# Shaping a minibinder for a 2Fe-2S ferredoxin

The target is a 2Fe-2S ferredoxin-type domain-containing protein from Pseudomonadota.

Target sequence: MTTIHFQSPSGEVTTLKGVVGQSIMELATSNGVSAIEADCGGACACATCHVIVDQSWTERLPAPGVMERDMLDFVAEPTSTSRLSCQLHITDDHDGLLLHLPSKQS

Starting binder sequence: SRKRRRLFRRFLRKAHRVLKKYFGFSYSDEEMEEIGRLFEEEMPDKYPYRIINIIMTILLQFKQKNGRDPTPEEAARELVRKFLNR

The predicted pose of the binder on its target:
């Protein structure tokens, strides 16, 4: 089990336990994190699963692939550490990962 | 609305390129434009990028389920049924 923290724009933190191999989007949506809109069902073609990786974690995650980078152009308010949560799969190295939820997905 | 429409067309063209490059869609420019027109007409109050996001979602889900590109008409019907409840 790997612990993932989702911080709302208000500063409120939701902490969930995920399974290695599960996507961050799947973890969030199955546990009612409403700020992540999984309209595409995990197909990686929508920009509504946007999360912002905390600066302390950016060097610990694999770089986004070319498709994810192209799709990030479609998120509402991109940042330098924006990712699509459907593309982030949980590994043992992610225990304690802090993600910020954007204020809007669209 | 002219700025909104120009922005929508720009996103639509990028979405068309992404669909062809990564997902094997074979729409002509005319077909993609028709999809864009139909979706924009059904969602006049949504931001362009949200409409494009919904277009991408519907097209990819249909292709994954059915093994083929939907026609513009089929895509528009899926929009109405799945997102607009009409």
């Amino acid at each position: 089990m790997t612990t993932i923290h989702f911080q709302s724009p208000s500063g409120e933190v939701t902490t969930l336990k995920g399974v290695v191999g599960q996507s961050i989007m799947e973890l969030a949506t199955s546990n009612g994190v409403s700020a992540i809109e999984a309209d595409c069902g995990g197909a990686c073609a929508c920009a509504t699963c946007h999360v912002i990786v905390d600066q302390s974690w950016t060097e610990r995650l694999p770089a986004p692939g070319v498709m994810e980078r192209d799709m990030l152009d479609f998120v509402a308010e991109p940042t330098s550490t924006s990712r699509l949560s459907c593309q982030l799969h949980i590994t043992d190295d992610h225990d304690g990962l802090l993600l910020h939820l954007p204020s809007k997905q669209s | 609305s002219r700025k909104r429409r120009r922005l929508f067309r720009r996103f639509l063209r990028k979405a068309h390129r992404v669909l062809k490059k990564y997902f094997g869609f074979s729409y002509s420019d005319e077909e993609m434009e028709e999809i864009g027109r139909l979706f924009e007409e059904e969602m006049p109050d949504k931001y362009p990028y949200r409409i494009i996001n919904i277009i991408m979602t519907i097209l990819l889900q249909f292709k994954q389920k059915n093994g083929r590109d939907p026609t513009p008409e089929e895509a528009a019907r899926e929009l109405v049924r799945k997102f607009l409840n009409r």

Every structure and outcome here comes from a computer prediction, and none has been measured in the lab.

## Helices 1 and 3 against the target

The first step makes two substitutions in the binder, K14->I and N53->E, and predicted affinity decreases sharply. In the starting design, K14 on helix 1 lies against the target's D73 and F74 and forms a salt bridge with D73. N53, on binder helix 3, only grazes the target's C46 and A47. The variant cannot be placed on the target reliably, so its contacts are unknown.

Isoleucine cannot form the salt bridge, and glutamate brings a negative charge toward an already acidic surface. Either could be responsible. The starting design remains the reference, the best design so far, on which each step is built and against which it is judged.

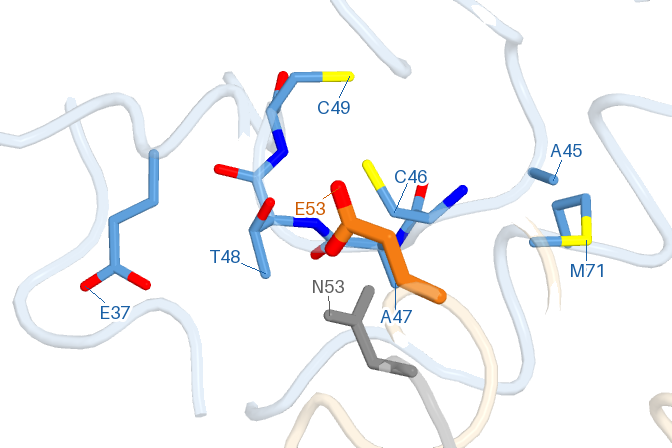
N53->E laid onto the starting design's pose, with the old side chain in gray, the new one in orange and target residues, including C46, A47 and T48, in blue. Only one of the repeated predictions is pictured each time, with dashes for its possible hydrogen bonds; only those that persist from model to model count as bonds in the text.

The next step pairs K14->M with Q61->H, and this variant is predicted to bind much more weakly, again with no dependable placement. Methionine keeps the long, flexible shape of lysine but has no charge to offer the target's D73. On binder helix 3, Q61 makes a hydrogen bond to the backbone of target D39, which histidine may be unable to reproduce. Suspicion falls on K14 because both steps remove it, though neither tests it alone.

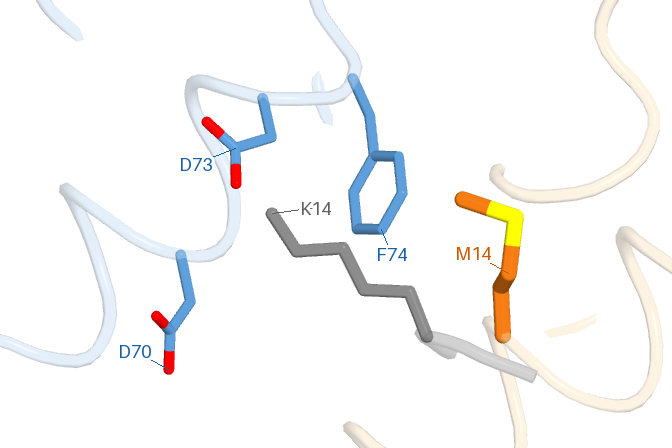
K14->M beside target residues D70, D73 and F74.

On its own, N53->Y comes out behind in the prediction. The binder's small asparagine sits just within reach of target loop residues C46 and A47, and with tyrosine there the complex no longer has a clear arrangement. A plausible reading is that a large ring does not fit so close to the loop. A residue that makes little contact does not necessarily have room to grow.

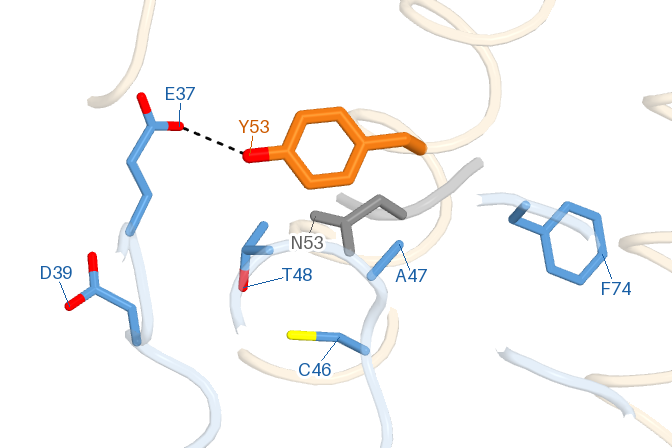
N53->Y with surrounding target residues, including C46, A47, T48 and F74.

Back on helix 1, F23->V is predicted to be very harmful. The binder's phenylalanine rests against the target's A45 and M67, spanning nonpolar side chains from a loop and a helix. Valine is also hydrophobic, but it is short and branches close to the backbone. The variant's position is too uncertain to inspect, but the likely problem is that valine cannot reach across this patch.

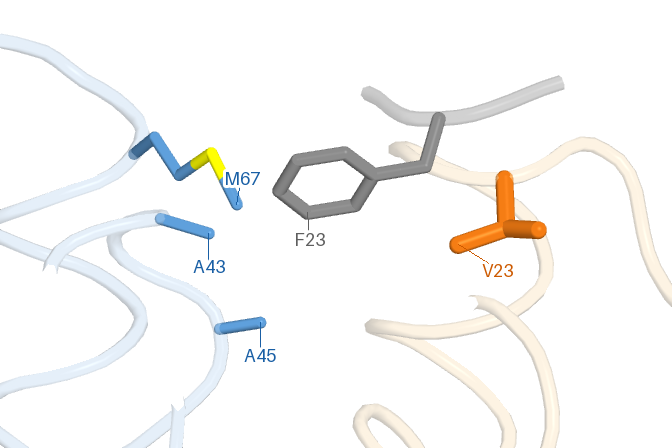
F23->V near target residues A43, A45 and M67.

With M56->Y on helix 3, predicted affinity is lower. In the reference, the binder's M56 meets the target's M71, a contact between flexible nonpolar chains that can mold to each other. Tyrosine is wider and stiffer, with a hydroxyl that prefers water or a hydrogen-bond partner. It may crowd this spot, although there is no trustworthy model of the variant complex to confirm it.

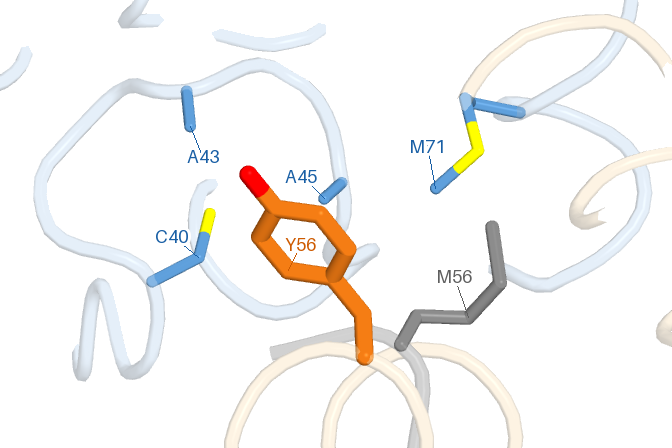
M56->Y among target residues C40, A43, A45 and M71.

Position 23 gets another substitution, F23->R, and the binder is predicted to bind more weakly. Arginine puts a charged group where phenylalanine met the target's nonpolar A45 and M67, and no convincing binding geometry emerges. The loss is smaller than with valine, perhaps because arginine's long stem retains some of the ring's reach. Together, the two results suggest that this position needs both size and nonpolar character.

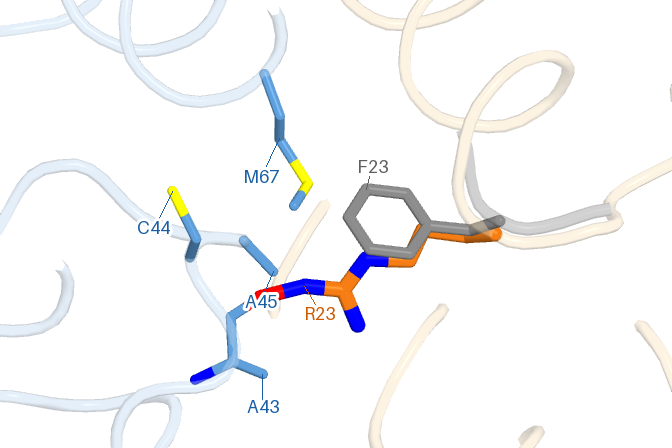
F23->R near target residues A43, C44, A45 and M67.

## Along the target helix, from V66 to F74

K21->I is predicted to be harmless, though it brings no gain. Neither lysine nor isoleucine holds a consistent contact with the target from this position on binder helix 1. That probably explains why so large a change in chemistry matters so little in this design. The reference keeps K21.

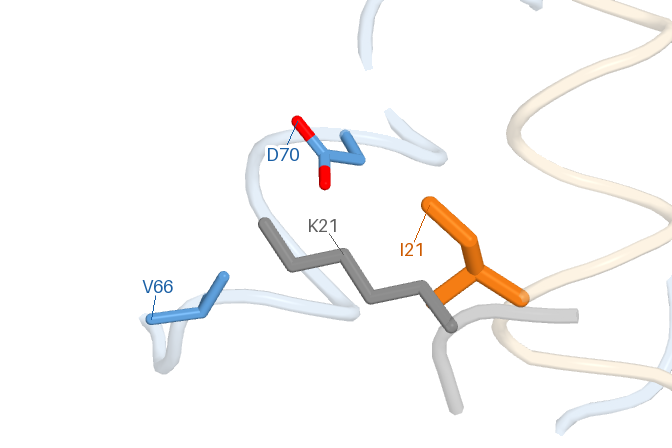
K21->I with target residues V66 and D70.

Combining Y22->V with L60->S puts the design far behind in the prediction. The binder's Y22 lies against target M67 and D70 and hydrogen-bonds to D70, while its L60 covers target A45. Both replacements are smaller, and serine is polar as well, so two separate patches probably lose packing at once. The variant has no reliable placement, and this step cannot divide the blame between the substitutions.

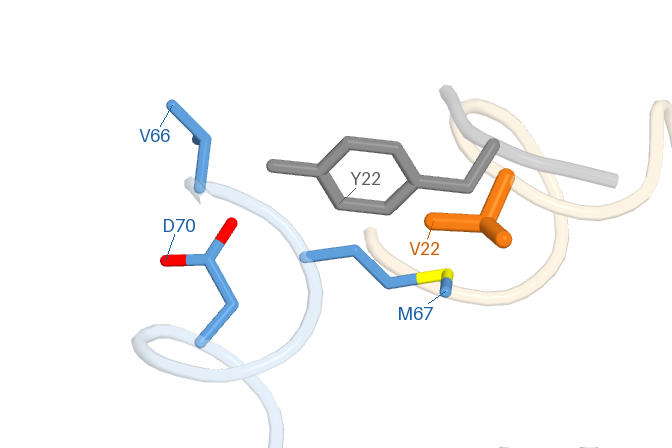
Y22->V laid onto the starting design's pose, beside target residues V66, M67 and D70.

Next comes F11->L on helix 1, and predicted affinity increases greatly. The binder's phenylalanine only brushed the target's F74, whereas leucine settles against it. Contacts also appear elsewhere. Binder K21 forms a salt bridge with target D70, binder Y22 hydrogen-bonds to the backbone of target V66, and binder Y49 joins the packing around F74.

These scattered gains suggest that the smaller side chain lets the whole binder sit better against the target helix. In a hydrophobic contact, matching the shape can matter more than adding bulk. The design with L11 becomes the reference.

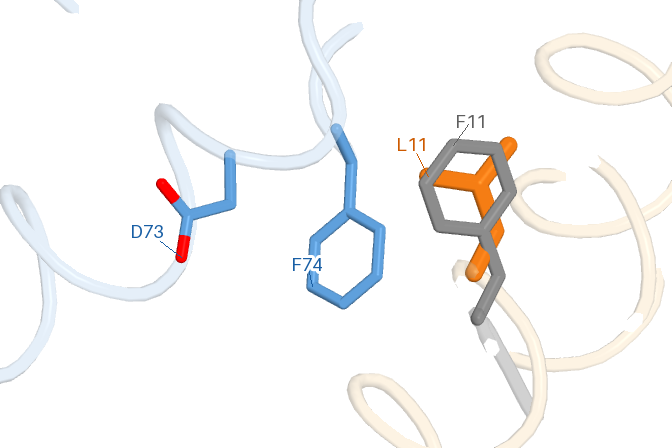
F11->L next to target residues D73 and F74.

## The target's D39 loop and C-terminal end

On helix 3, T57->K leaves predicted affinity about the same. The binder's threonine leans on target D39, and lysine keeps that contact while adding a salt bridge. However, the binder's R50 loses its own salt bridge to D39, and its L60 loses contact with target A43. The aspartate seems simply to have traded partners, so the new charge pair brings no net benefit.

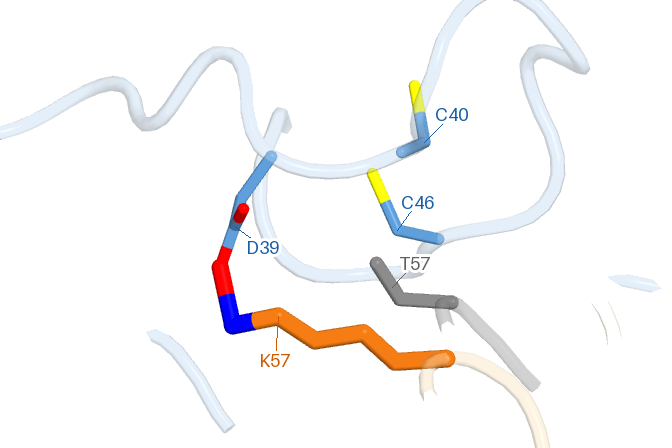
T57->K with target residues D39, C40 and C46.

T57->N, at the same position, comes out level in the prediction. Asparagine only skims the target's D39, C40 and A43, and contacts drop away between binder M56 and target A45 and between binder L60 and target A43. These losses carry no evident cost. Position 57 appears to accept quite different polar side chains, and threonine stays.

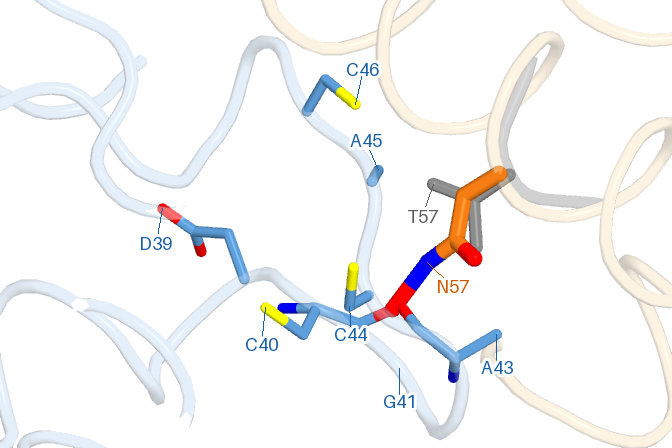
T57->N beside the target loop that includes D39, C40 and A43.

The following step combines Y47->S and F83->Y, and the result is predicted to bind more tightly. Y47, in a binder loop, makes glancing contact with target A76 and S106, and serine keeps only the light touch on S106. Position 83, on binder helix 4, has no lasting target contact with either side chain. Elsewhere, binder L60 loses its contact with target A43.

The contacts do not explain the gain, and neither substitution can be credited alone. Both are carried into the new reference, alongside L11.

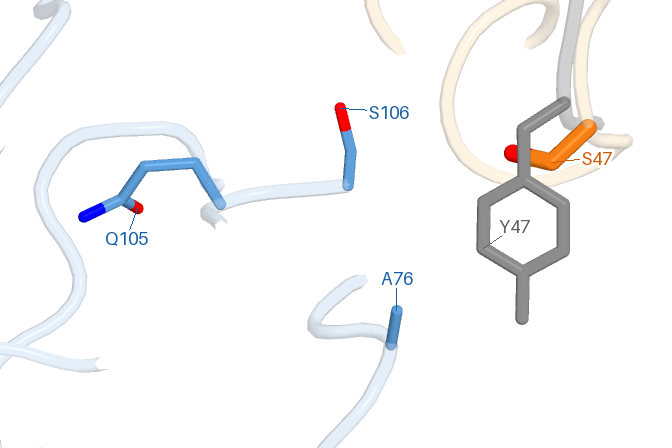
Y47->S near target residues A76, Q105 and S106.

## The target patch at V66, M67 and D70

Y22->H is predicted to be harmless. In the current reference, the binder's tyrosine lies across target V66, M67 and D70, with hydrogen bonds to D70 and to the backbone of V66 and M67. Histidine keeps the packing and the bond to D70 but gives up those backbone bonds. Binder N53 also loses a hydrogen bond to the backbone of target F74, and binder M56 loses touch with target A45.

A smaller polar ring evidently does enough of the same job. With no gain from the change, the reference keeps Y22.

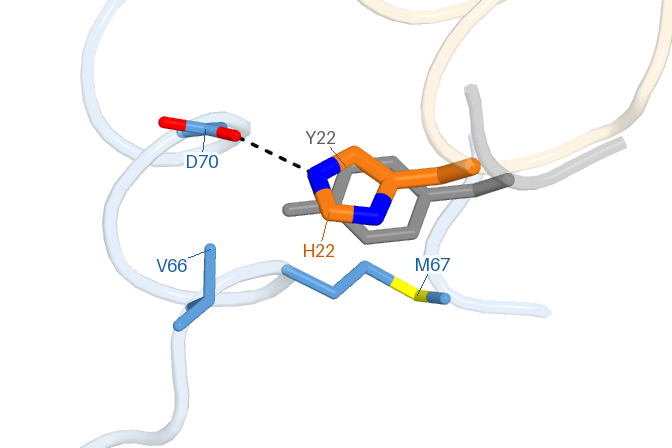
Y22->H against target residues V66, M67 and D70.

When Y22->V is made by itself, predicted affinity is much lower. Valine still reaches the target's M67, but the packing against V66 and D70 is gone, along with all the hydrogen bonds from this position. Set beside histidine, this suggests that the position needs a ring that covers the patch, a polar group that reaches D70, or both. It also shows that Y22->V can do serious harm in the prediction without its earlier companion, L60->S.

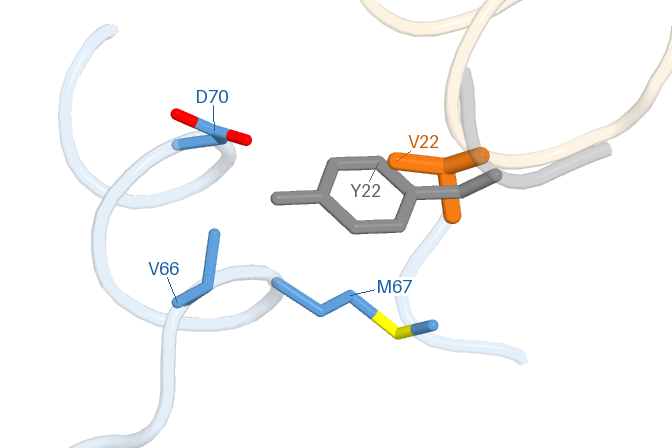
Y22->V against target residues V66, M67 and D70.

## The rim of the site and the binder's loops

Q64->M makes no real difference to predicted affinity. The glutamine on binder helix 3 is only just in touch with target A43, and methionine makes no regular contact at all. A more hydrophobic side chain is unlikely to help when it has no surface to bury itself against, and Q64 is retained.

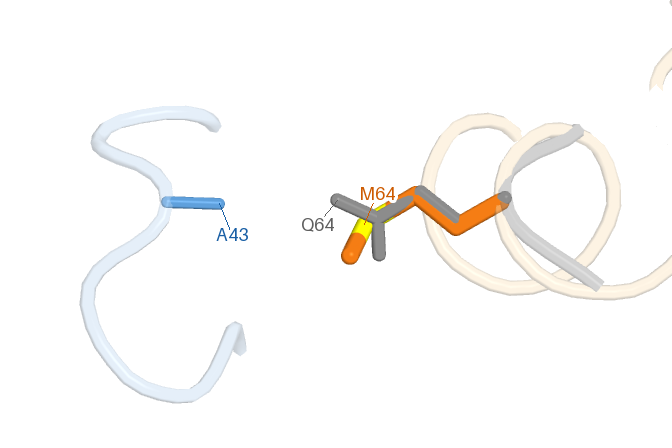
Q64->M with target residue A43.

Two substitutions in the binder's loops, S26->N and K46->E, together come out even with the reference in the prediction. Neither position engages the target consistently, before or after. Even the charge reversal at position 46 is tolerated in this pair, presumably because it lies clear of the target's acidic residues. Neither is carried forward.

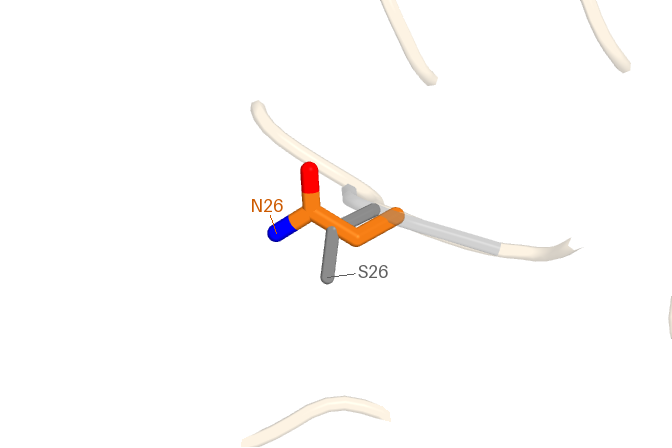
S26->N, with no target residue close enough to be drawn.

With L60->Y on helix 3, predicted affinity is higher. The binder's leucine contacts target A45, whereas tyrosine extends over both A43 and A45. Binder M56 loses its contact with A45, but the exchange is favorable overall.

Alanines have very short side chains and leave a shallow surface that a broad ring can plausibly cover better than leucine. This reading is also consistent with the poor result for the pair containing L60->S. Y60 joins the reference.

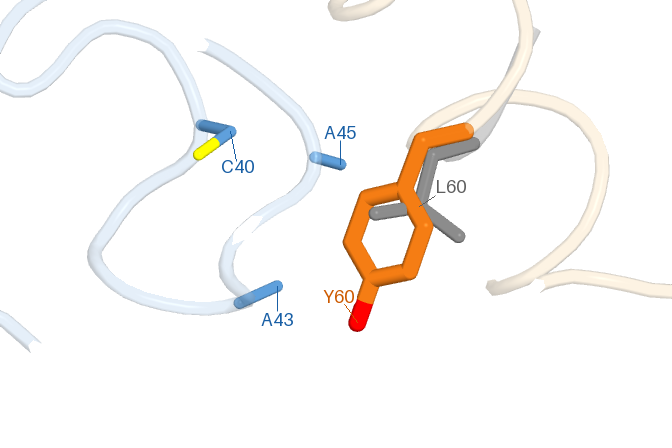
L60->Y beside target residues C40, A43 and A45.

S47->A is predicted to be neutral. The binder's serine has only a marginal contact with target S106, and alanine has no consistent one. The serine hydroxyl therefore seems unimportant. If position 47 contributed to the earlier gain, removing tyrosine is a likelier cause than adding serine. S47 stays in place.

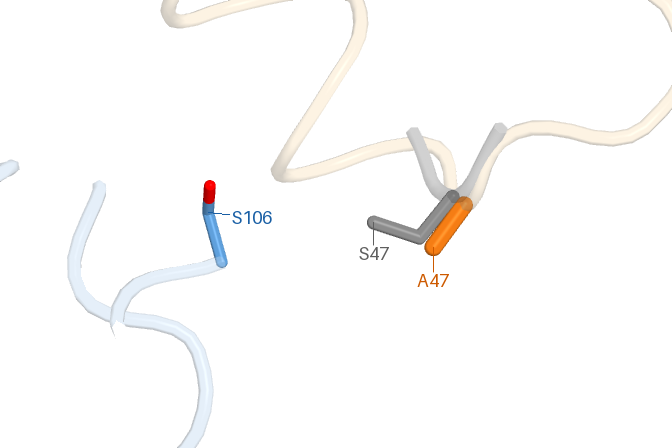
S47->A with target residue S106.

After Q61->G, predicted affinity is essentially unchanged. The binder's glutamine hydrogen-bonds to the backbone of target D39, and glycine, which has no side chain, loses that contact. The bond appears dispensable, perhaps because water can satisfy the same groups. This adds to the suspicion that K14->M drove the loss in its pairing with Q61->H, although histidine could have caused trouble of its own. The reference keeps Q61.

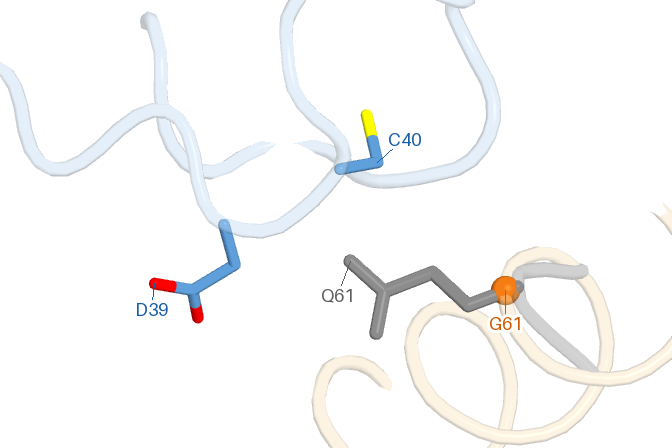
Q61->G near target residues D39 and C40.

## The interface as a whole

The best design overall carries F11->L, Y47->S, L60->Y and F83->Y. It is predicted to bind much more tightly than the starting design, and its interface is modelled with confidence.

Final binder sequence: SRKRRRLFRRLLRKAHRVLKKYFGFSYSDEEMEEIGRLFEEEMPDKSPYRIINIIMTILYQFKQKNGRDPTPEEAARELVRKYLNR

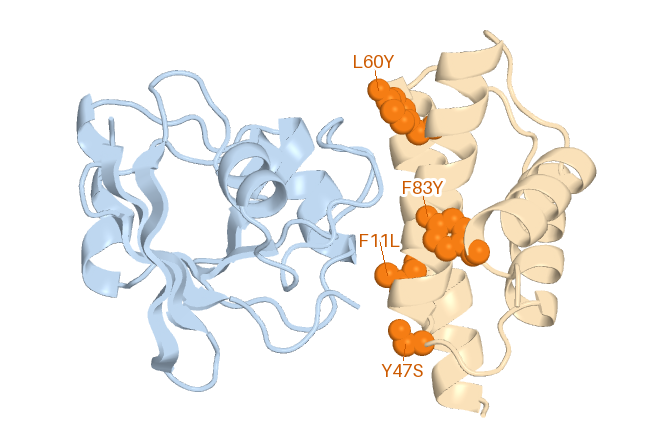
The whole final complex, with the target in pale blue, the binder in pale orange and the side chains that differ from the start as orange spheres.

The predictions favor a close-fitting hydrophobic cradle for the target's F74. The binder builds it from L11, A15, V18 and the stem of K14 on helix 1, and from Y49, I52 and M56 on helix 3. Extra bulk is a risk in this region. Leucine does far better than phenylalanine at position 11, and methionine, which also meets target M71, does better than tyrosine at 56. Nearby, asparagine is preferred to tyrosine at binder position 53, where in the final model it hydrogen-bonds to the backbone of target A47 and F74.

Rings are favored over the target's V66, M67, A43 and A45. Binder position 22 does well with tyrosine or histidine, both of which also hydrogen-bond to target D70. Position 23 prefers phenylalanine, which spans target A45 and M67, and position 60 benefits from tyrosine over the alanines. The choices to avoid are valine at 22 or 23 and arginine at 23.

Around this core, the model pairs the target's acidic residues with positive binder side chains: D73 with K14, D70 with K21, and E37 and D39 with R50. Keeping K14 looks prudent, although it is never changed alone. Another lysine at binder position 57 adds nothing, and the substitutions tried at 26, 46 and 64 make little difference. What the predictions favor most is side chains sized to the surface: a snug fit around the target's F74, with broad rings over the neighboring helix and loop.